The nanobody covered a largely helical face of a carrier domain-containing protein from Pirellulaceae, where acidic side chains lay among exposed hydrophobic ones. All structures and changes in binding described here were computed, not measured.

The target sequence was: MGCGVKPASPPPAATSPASDATVAQVCATTAVMFDVKPGQVKPETSLADLEADQLDYVELVMTLEEKFNVMIDDEVIEDVTGTSDWQQGMKNLTMAKLASAIEQQQAQSGENANAEPSKK

The starting nanobody sequence was: QVQLQESGGGLVQAGESLRLSCAASGGTLSNAALGWFRQAPGKEREFVASIRVSKDRTYAMDFVKGRFTISRDNSKNTLYLQMNSLKPEDTAVYYCAAFFPVPRGPFPGVEEYWGQGTQVTVSS

Backbone model:
């Protein structure tokens, strides 16, 4: 076992923890969007904890994309949640993991700038 | 299949107001999220404001908060964007969009429908 294929990029493992600043901004944005007290949204809070549906998810992601000036790829969300199923993903997608996805996209934008214009 | 058509764009002077409309046909919006987006020349399309049809909840980005109000008229199946205190930087093509949940599948778990856009030009 053990193919000799060397990845040029880091594996998508559950990745470096996001900075405290990014996590705090994600929590604050989420609290405003869900009209809850700032202390109720913590790094470990998942979208399922907020009773978010997929429409809430889309709204939040679009808001964060604008605030951080990034595109958040669905594949990166699948990586940080460990699933391609959106329902299970909502249980796994904490504010900390969402911040990690943002920082991963920020690093990719600064490095390759292969942000092919996607229709959004 | 939902179809969206924007109207109400035009040329106005800074400080004036416009109301954009988005008429939906070919389906119900009862469990959709609706949004307004805009795209200025040479820039990426940006999210402006959204409303959840089944909830009494709206959201607007900070750069328009207090100036723009999103709303809907259930009886006319129509989405509105009231734009007050317009600035030259609000000049853009404005699009409405509808997002519908899908029961299973990959992220984001929605289908998207977009209008054709309406031009808003704000002169100084």
């Amino acid at each position: 076992m053990g193919c000799g294929v060397k990845p040029a990029s880091p594996p998508p493992a559950a990745t470096s923890p996001a900075s405290d600043a990014t996590v705090a901004q994600v929590c604050a944005t989420t609290a405003v969007m869900f009209d809850v007290k700032p202390g109720q949204v913590k790094p470990e809070t998942s979208l399922a904890d907020l009773e978010a549906d997929q429409l809430d998810y889309v709204e939040l992601v679009m808001t964060l994309e604008e605030k951080f000036n990034v595109m958040i790829d669905d594949e990166v969300i699948e990586d940080v949640t460990g699933t391609s199923d959106w329902q299970q993903g909502m249980k796994n997608l904490t504010m900390a993991k969402l911040a990690s996805a943002i920082e991963q996209q920020q690093a990719q934008s600064g490095e390759n700038a292969n942000a092919e214009p996607s229709k959004k | 299949q939902v179809q969206l058509q924007e109207s109400g764009g035009g040329l106005v002077q800074a400080g004036e107001s416009l109301r954009l409309s988005c008429a939906a046909s070919g389906g119900t919006l009862s469990n959709a999220a609706l949004g307004w987006f805009r795209q200025a020349p040479g820039k990426e399309r940006e999210f402006v404001a959204s409303i959840r049809v089944s909830k009494d909840r709206t959201y607007a980005m900070d750069f328009v908060k207090g100036r723009f109000t999103i709303s809907r008229d259930n009886s006319k199946n129509t989405l509105y964007l009231q734009m007050n205190s317009l600035k030259p930087e609000d000049t853009a093509v404005y699009y409405c969009a509808a997002f519908f949940p899908v029961p299973r599948g990959p992220f984001p778990g929605v289908e998207e429908y977009w209008g054709q856009g309406t031009q808003v030009t704000v002169s100084s």

Residues were numbered sequentially along each chain, not by an antibody scheme. Each variant was made from, and compared with, the best design so far, termed the incumbent.

The effect of Ser50Tyr/Phe99Ser was to reduce predicted binding. In CDR2, Ser50 had hydrogen-bonded to target Glu59, whereas tyrosine only packed against it and Met33. In CDR3, serine gave up the contacts of Phe99 with target Val58 and Met62. Either loss could have been responsible.

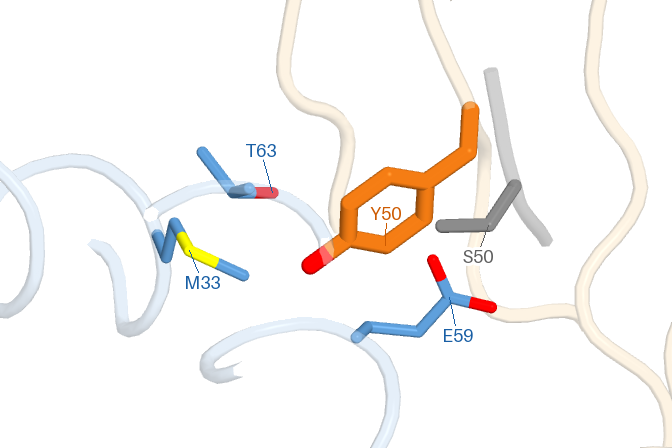
Ser50Tyr beside target Met33, Glu59 and Thr63, with the old side chain in gray, the new in orange and target residues in blue. Here and below, any dashes link polar atoms that lie close in one sampled model; the discussion ignores those that don't recur across predictions.

When Gly105Ala/Gly109Ala was introduced, predicted binding held steady. Neither CDR3 alanine kept a stable contact, and the backbone hydrogen bond from Gly105 to target Trp86 disappeared, suggesting that it was dispensable in this loop.

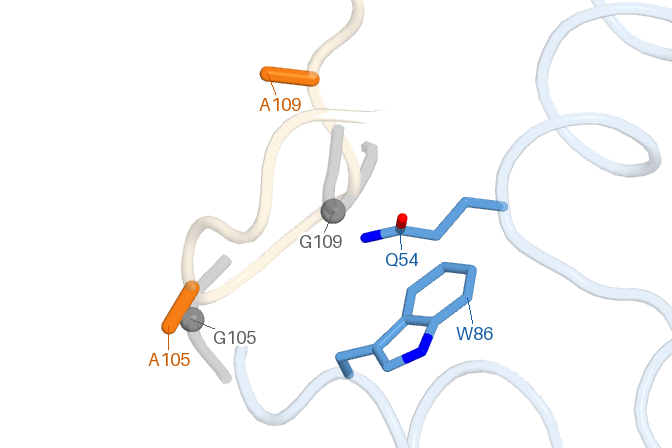
Gly105Ala/Gly109Ala near target Gln54 and Trp86.

Arg57Leu/Tyr59Leu was expected to weaken the complex severely. In CDR2, Arg57 had formed salt bridges with target Asp56 and Glu59, while Tyr59 rested on target Met33 and Thr63. Leucine could not pair with the acids, a plausible cause, although the variant could not be placed reliably.

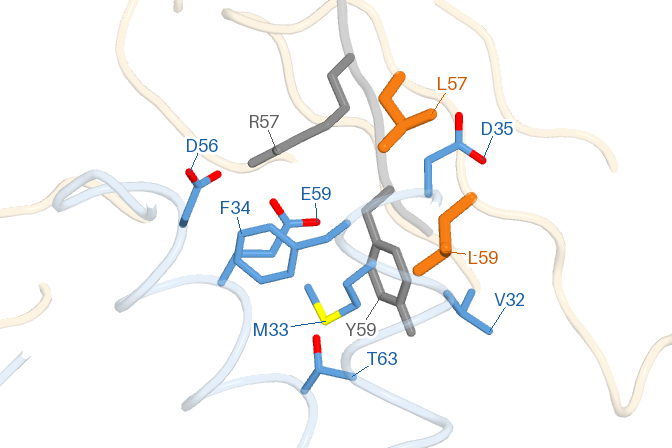
Arg57Leu/Tyr59Leu near target Met33, Asp56, Glu59 and Thr63.

Gly109Ser boosted predicted binding and became the incumbent. Glycine had grazed target Gln54, and serine added only faint contact with target Asp74 and Trp86. Nearby Phe107, however, gained packing on target Thr81 and Asp85 and a backbone hydrogen bond to Ser84, so the benefit probably came from repositioning CDR3.

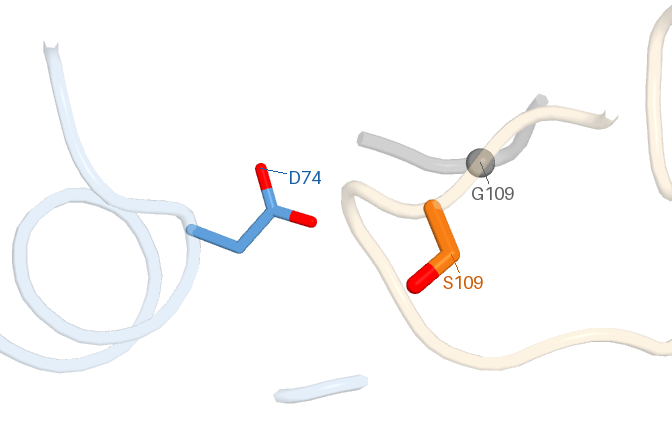
Gly109Ser near target Asp74, with the old binder laid onto the new pose.

With Arg57Gln, computed binding declined. Glutamine hydrogen-bonded to the backbone of target Met33 but lost the salt bridges to target Asp56 and Glu59. A neutral polar group was evidently a poor substitute for positive charge here.

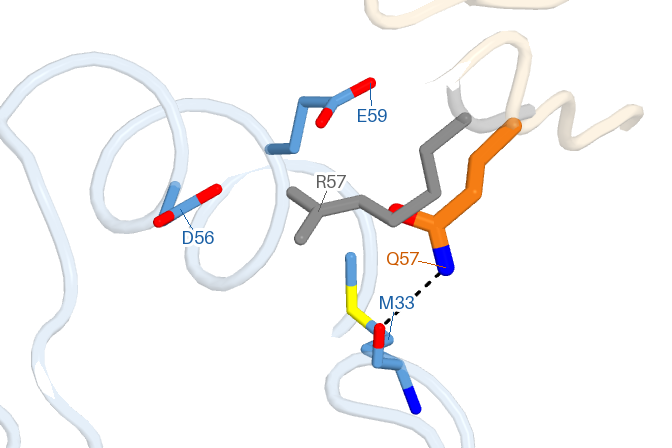
Arg57Gln with target Met33, Asp56 and Glu59.

Asn31Pro/Phe99Gly/Ser109Met was predicted to weaken the complex greatly. Asn31, in CDR1, and Ser109 had made only marginal contact, whereas Phe99 had covered target Val58 and Met62. Removing its ring may have mattered most, but no dependable pose emerged and the mutations were not separated.

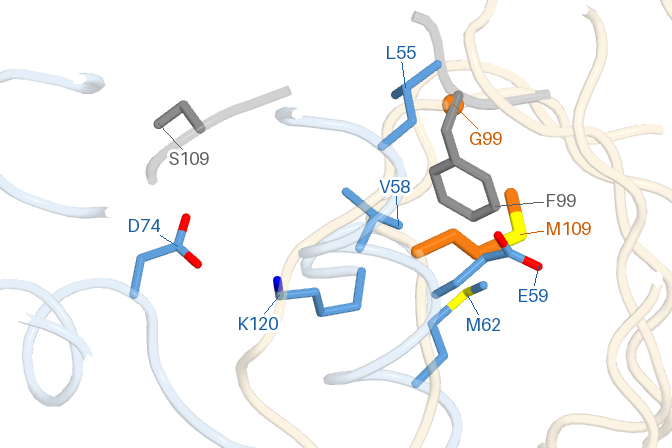
Phe99Gly/Ser109Met near target Val58, Met62 and Asp74, with the variant laid onto the earlier design's pose.

Ser50Gly/Ser109Lys reduced modelled binding. Glycine lacked the hydroxyl that had bonded to target Glu59. Lysine merely brushed target Gln54 and formed no salt bridge with Asp74, so its charge offered no evident compensation.

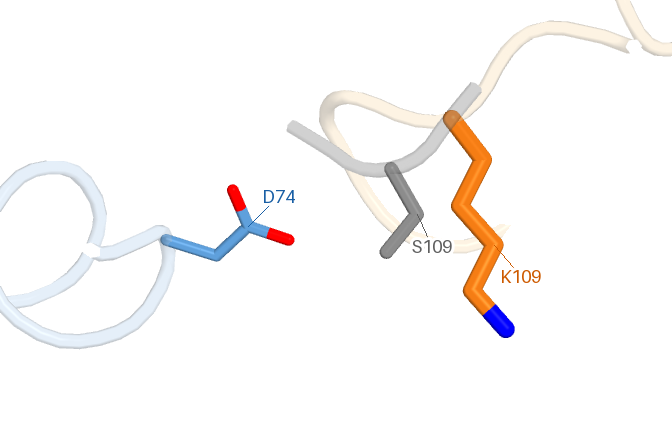
Ser109Lys near target Asp74.

When Phe107Trp was introduced, predicted binding fell. The larger ring kept target Ile77, Trp86 and Gly89 and reached Asp74 and Glu78, but left Thr81, Ser84 and Asp85, and the backbone bond to Ser84 was lost. This loop apparently seated the indole less well.

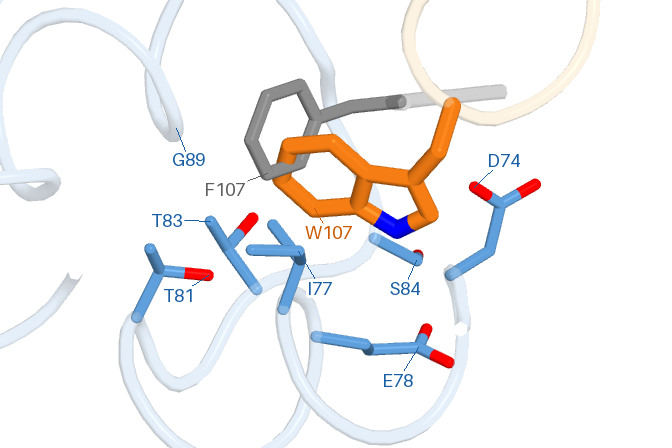
Phe107Trp among target Asp74, Ile77, Glu78, Thr81 and Ser84.

Ala33Leu/Gly105Asn was expected to strengthen the complex and was carried forward. In CDR1, leucine retained alanine's contact with target Leu55 and extended to Glu59, plausibly filling space against the helix. Asn105 lightly touched target Ser84 and Asp85 as well as Trp86, the only residue glycine had approached, and Phe107 gained target Met90. Neither mutation could be credited alone.

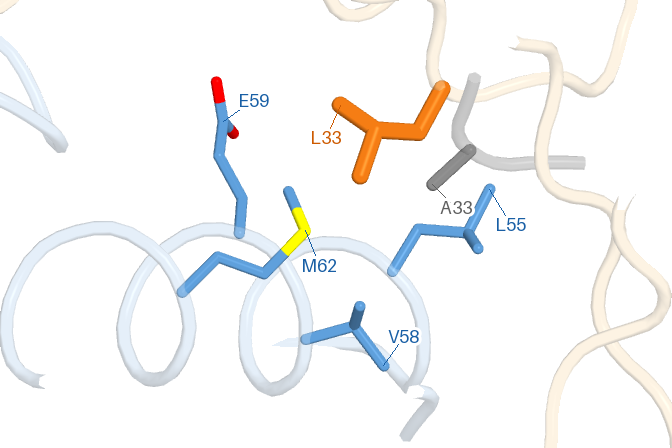
Ala33Leu facing target Leu55, Val58, Glu59 and Met62.

Ser50Lys/Arg52Tyr/Pro106Arg sharply reduced predicted binding. Lys50 hydrogen-bonded to target Thr63 instead of Glu59, and Tyr52 forfeited arginine's salt bridges to target Asp53 and Asp56. Framework Phe37 and Phe47 also left target Met62. Arg106 paired with target Glu78, where proline had only packed, but this apparently could not offset the losses.

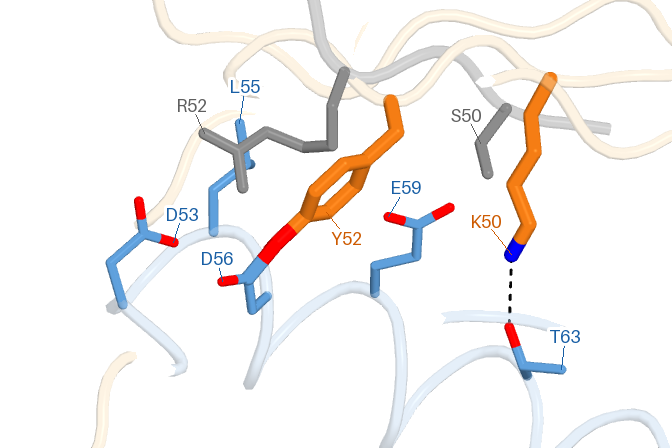
Ser50Lys/Arg52Tyr with target Asp53, Asp56, Glu59 and Thr63.

With Ala32Val/Pro106Lys, computed binding held steady, and the incumbent was retained. Valine, like alanine, scarcely reached target Leu55. Lysine gave up proline's packing on target Glu78 and Ser84 without forming a salt bridge, while Asn105 gained a backbone bond to target Trp86, perhaps an even exchange.

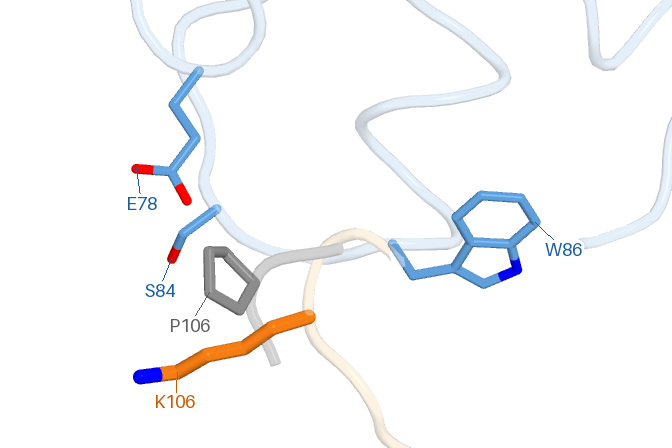
Pro106Lys near target Glu78, Ser84 and Trp86.

Ser50Phe was predicted to weaken the complex. The ring packed on target Glu59 and Met62, but serine's hydrogen bond to Glu59 was gone, and framework Phe47 lost its contacts with target Met62 and Glu66. Bulk here seemed to displace neighbouring packing.

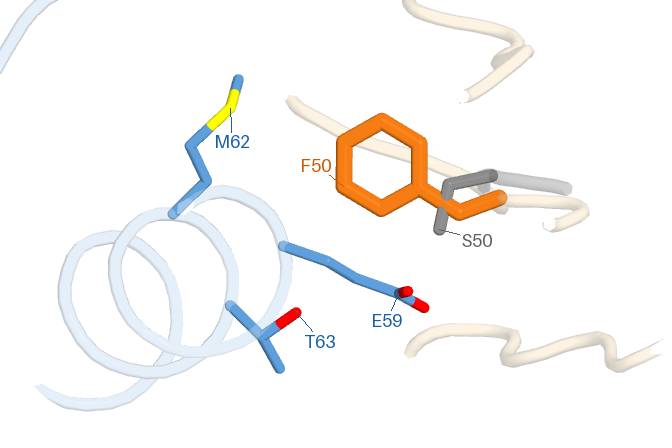
Ser50Phe against target Glu59, Met62 and Thr63.

Ser50Pro/Arg52Pro/Pro108Ser lowered modelled binding substantially. The CDR2 prolines abolished the hydrogen bond to target Glu59 and the salt bridges to Asp53 and Asp56, and may have distorted the backbone. Ser108 lay against target Asp74, whereas proline had contacted Gln54 and Trp86.

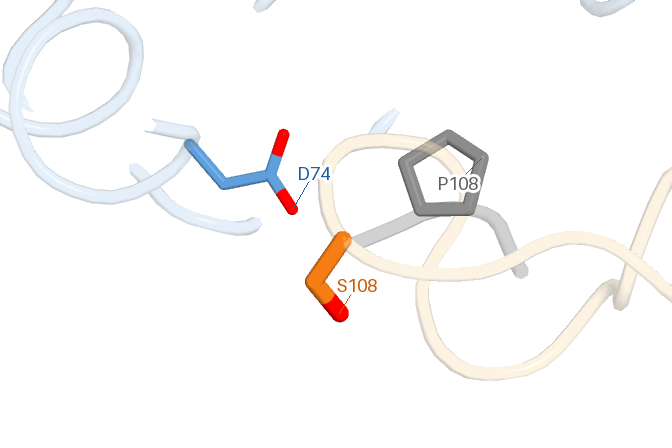
Pro108Ser near target Asp74, with the old binder laid onto the new pose.

When Pro106Gly/Phe107Trp/Pro108Gly was introduced, predicted binding improved, and this variant became the incumbent. Trp107 kept phenylalanine's contacts with target Tyr57, Ile77, Trp86 and Met90, added Thr81, Ser84, Gly89 and Leu93, and hydrogen-bonded to the Thr83 backbone. The proline packing was lost, but Gly106 made a backbone bond to target Gln54, as did Arg104 and Asn105 to target Trp86. Since Phe107Trp alone had fared worse in an earlier background, the flexible flanking glycines may have allowed the indole to settle.

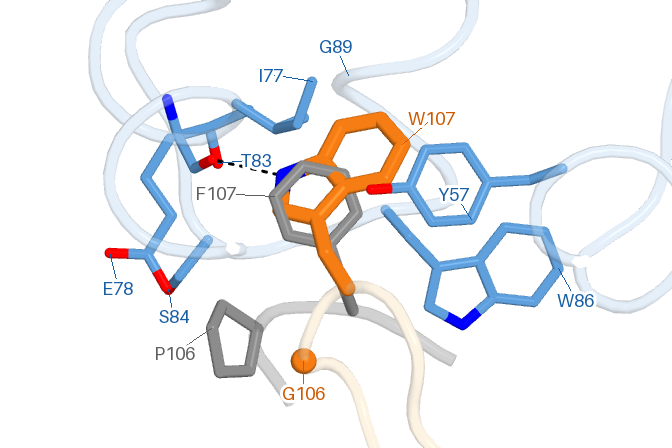
Pro106Gly/Phe107Trp among target Tyr57, Ile77, Thr83 and Trp86.

Arg57Gly/Gly106Asn/Gly108Asp was expected to weaken the complex. Gly57 lost arginine's salt bridges and its contacts with target Met33 and Phe34. Asn106 lost the backbone bond to target Gln54, and Asp108 shifted from around Tyr57 of the target towards its like-charged Asp74. Each could have contributed.

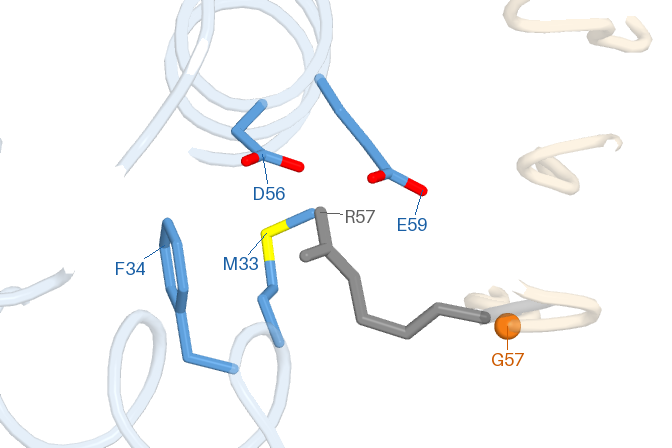
Arg57Gly near target Met33, Phe34, Asp56 and Glu59.

Leu33Tyr greatly reduced predicted binding. Tyrosine kept target Leu55 and gained a hydrogen bond to Glu59, but lost leucine's contact with Val58, while Phe47 separated from target Met62. The ring was probably too large for the site, although the contact changes were modest for so large a decline.

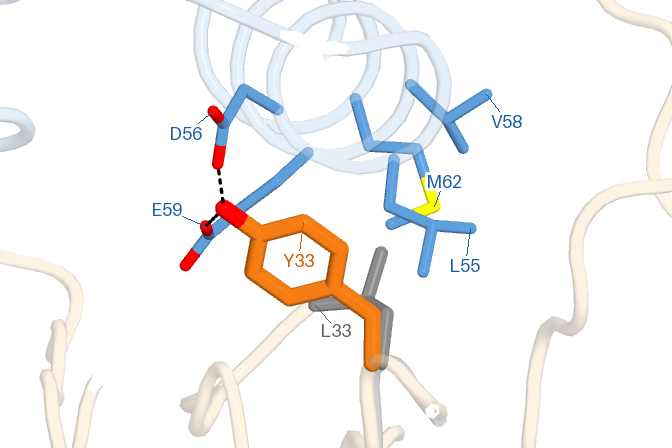
Leu33Tyr facing target Leu55, Val58, Glu59 and Met62.

With Leu33Arg/Pro101Trp/Trp107His, computed binding fell steeply. Leu33 and Pro101 had both rested on target Leu55, and Trp107 had occupied the site around target Ile77 and Trp86. Charge and bulk at the former patch and a smaller, polar ring at the latter were plausible liabilities, but the pose was too uncertain to judge.

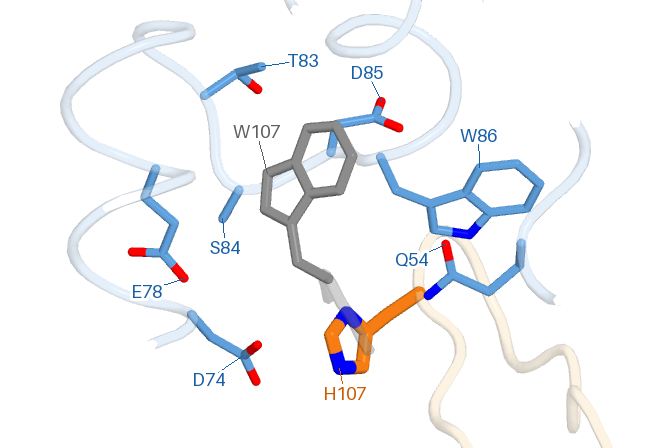
Trp107His near target Thr83, Ser84 and Trp86, with the variant laid onto the earlier design's pose.

Tyr59Gln was expected to leave the complex about as stable, and was not adopted. Glutamine kept target Met33, lost Val32 and replaced packing on Thr63 with a hydrogen bond, suggesting that an aromatic ring was unnecessary here.

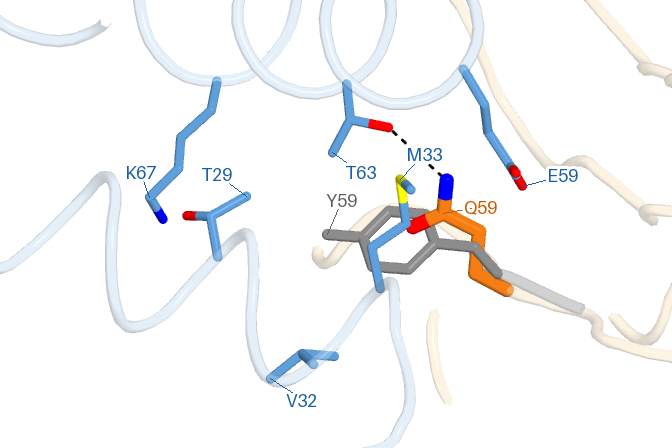
Tyr59Gln beside target Val32, Met33 and Thr63.

The best design overall was therefore Ala33Leu/Gly105Asn/Pro106Gly/Phe107Trp/Pro108Gly/Gly109Ser, which had a confidently modelled interface and was predicted to bind far better than the starting nanobody.

Its sequence was: QVQLQESGGGLVQAGESLRLSCAASGGTLSNALLGWFRQAPGKEREFVASIRVSKDRTYAMDFVKGRFTISRDNSKNTLYLQMNSLKPEDTAVYYCAAFFPVPRNGWGSVEEYWGQGTQVTVSS

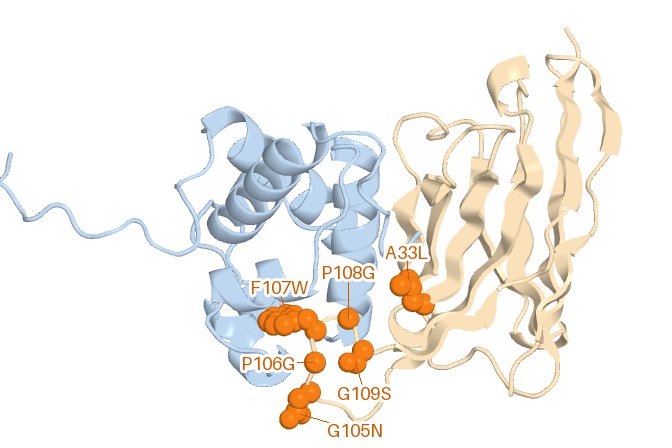
The final complex, with the target in pale blue, the binder in pale orange and side chains differing from the start as orange spheres.

Taken together, the predictions favored a binder that met target Asp53, Asp56 and Glu59 with Arg52, Arg57 and the small hydroxyl of Ser50. Every variant replacing one of these fared worse, although only positions 50 and 57 were tested singly. The adjoining hydrophobic patch of target Leu55, Val58 and Met62 suited a medium aliphatic residue at binder position 33, supported by Phe37, Phe47, Phe99 and Pro101. The site around target Tyr57, Ile77, Trp86 and Met90 suited a large aromatic at binder position 107, with tryptophan favored only in the glycine-flanked loop that also carried Ser109.

Binder positions 32 and 59 appeared more tolerant. The predictions argued against aromatic bulk at 33 or 50, loss of the CDR2 arginines and, less directly, truncation of Phe99. Extra positive charge in CDR3 brought no evident benefit, so this acidic target appeared to reward charge only where it was well placed and the hydrophobic packing was preserved.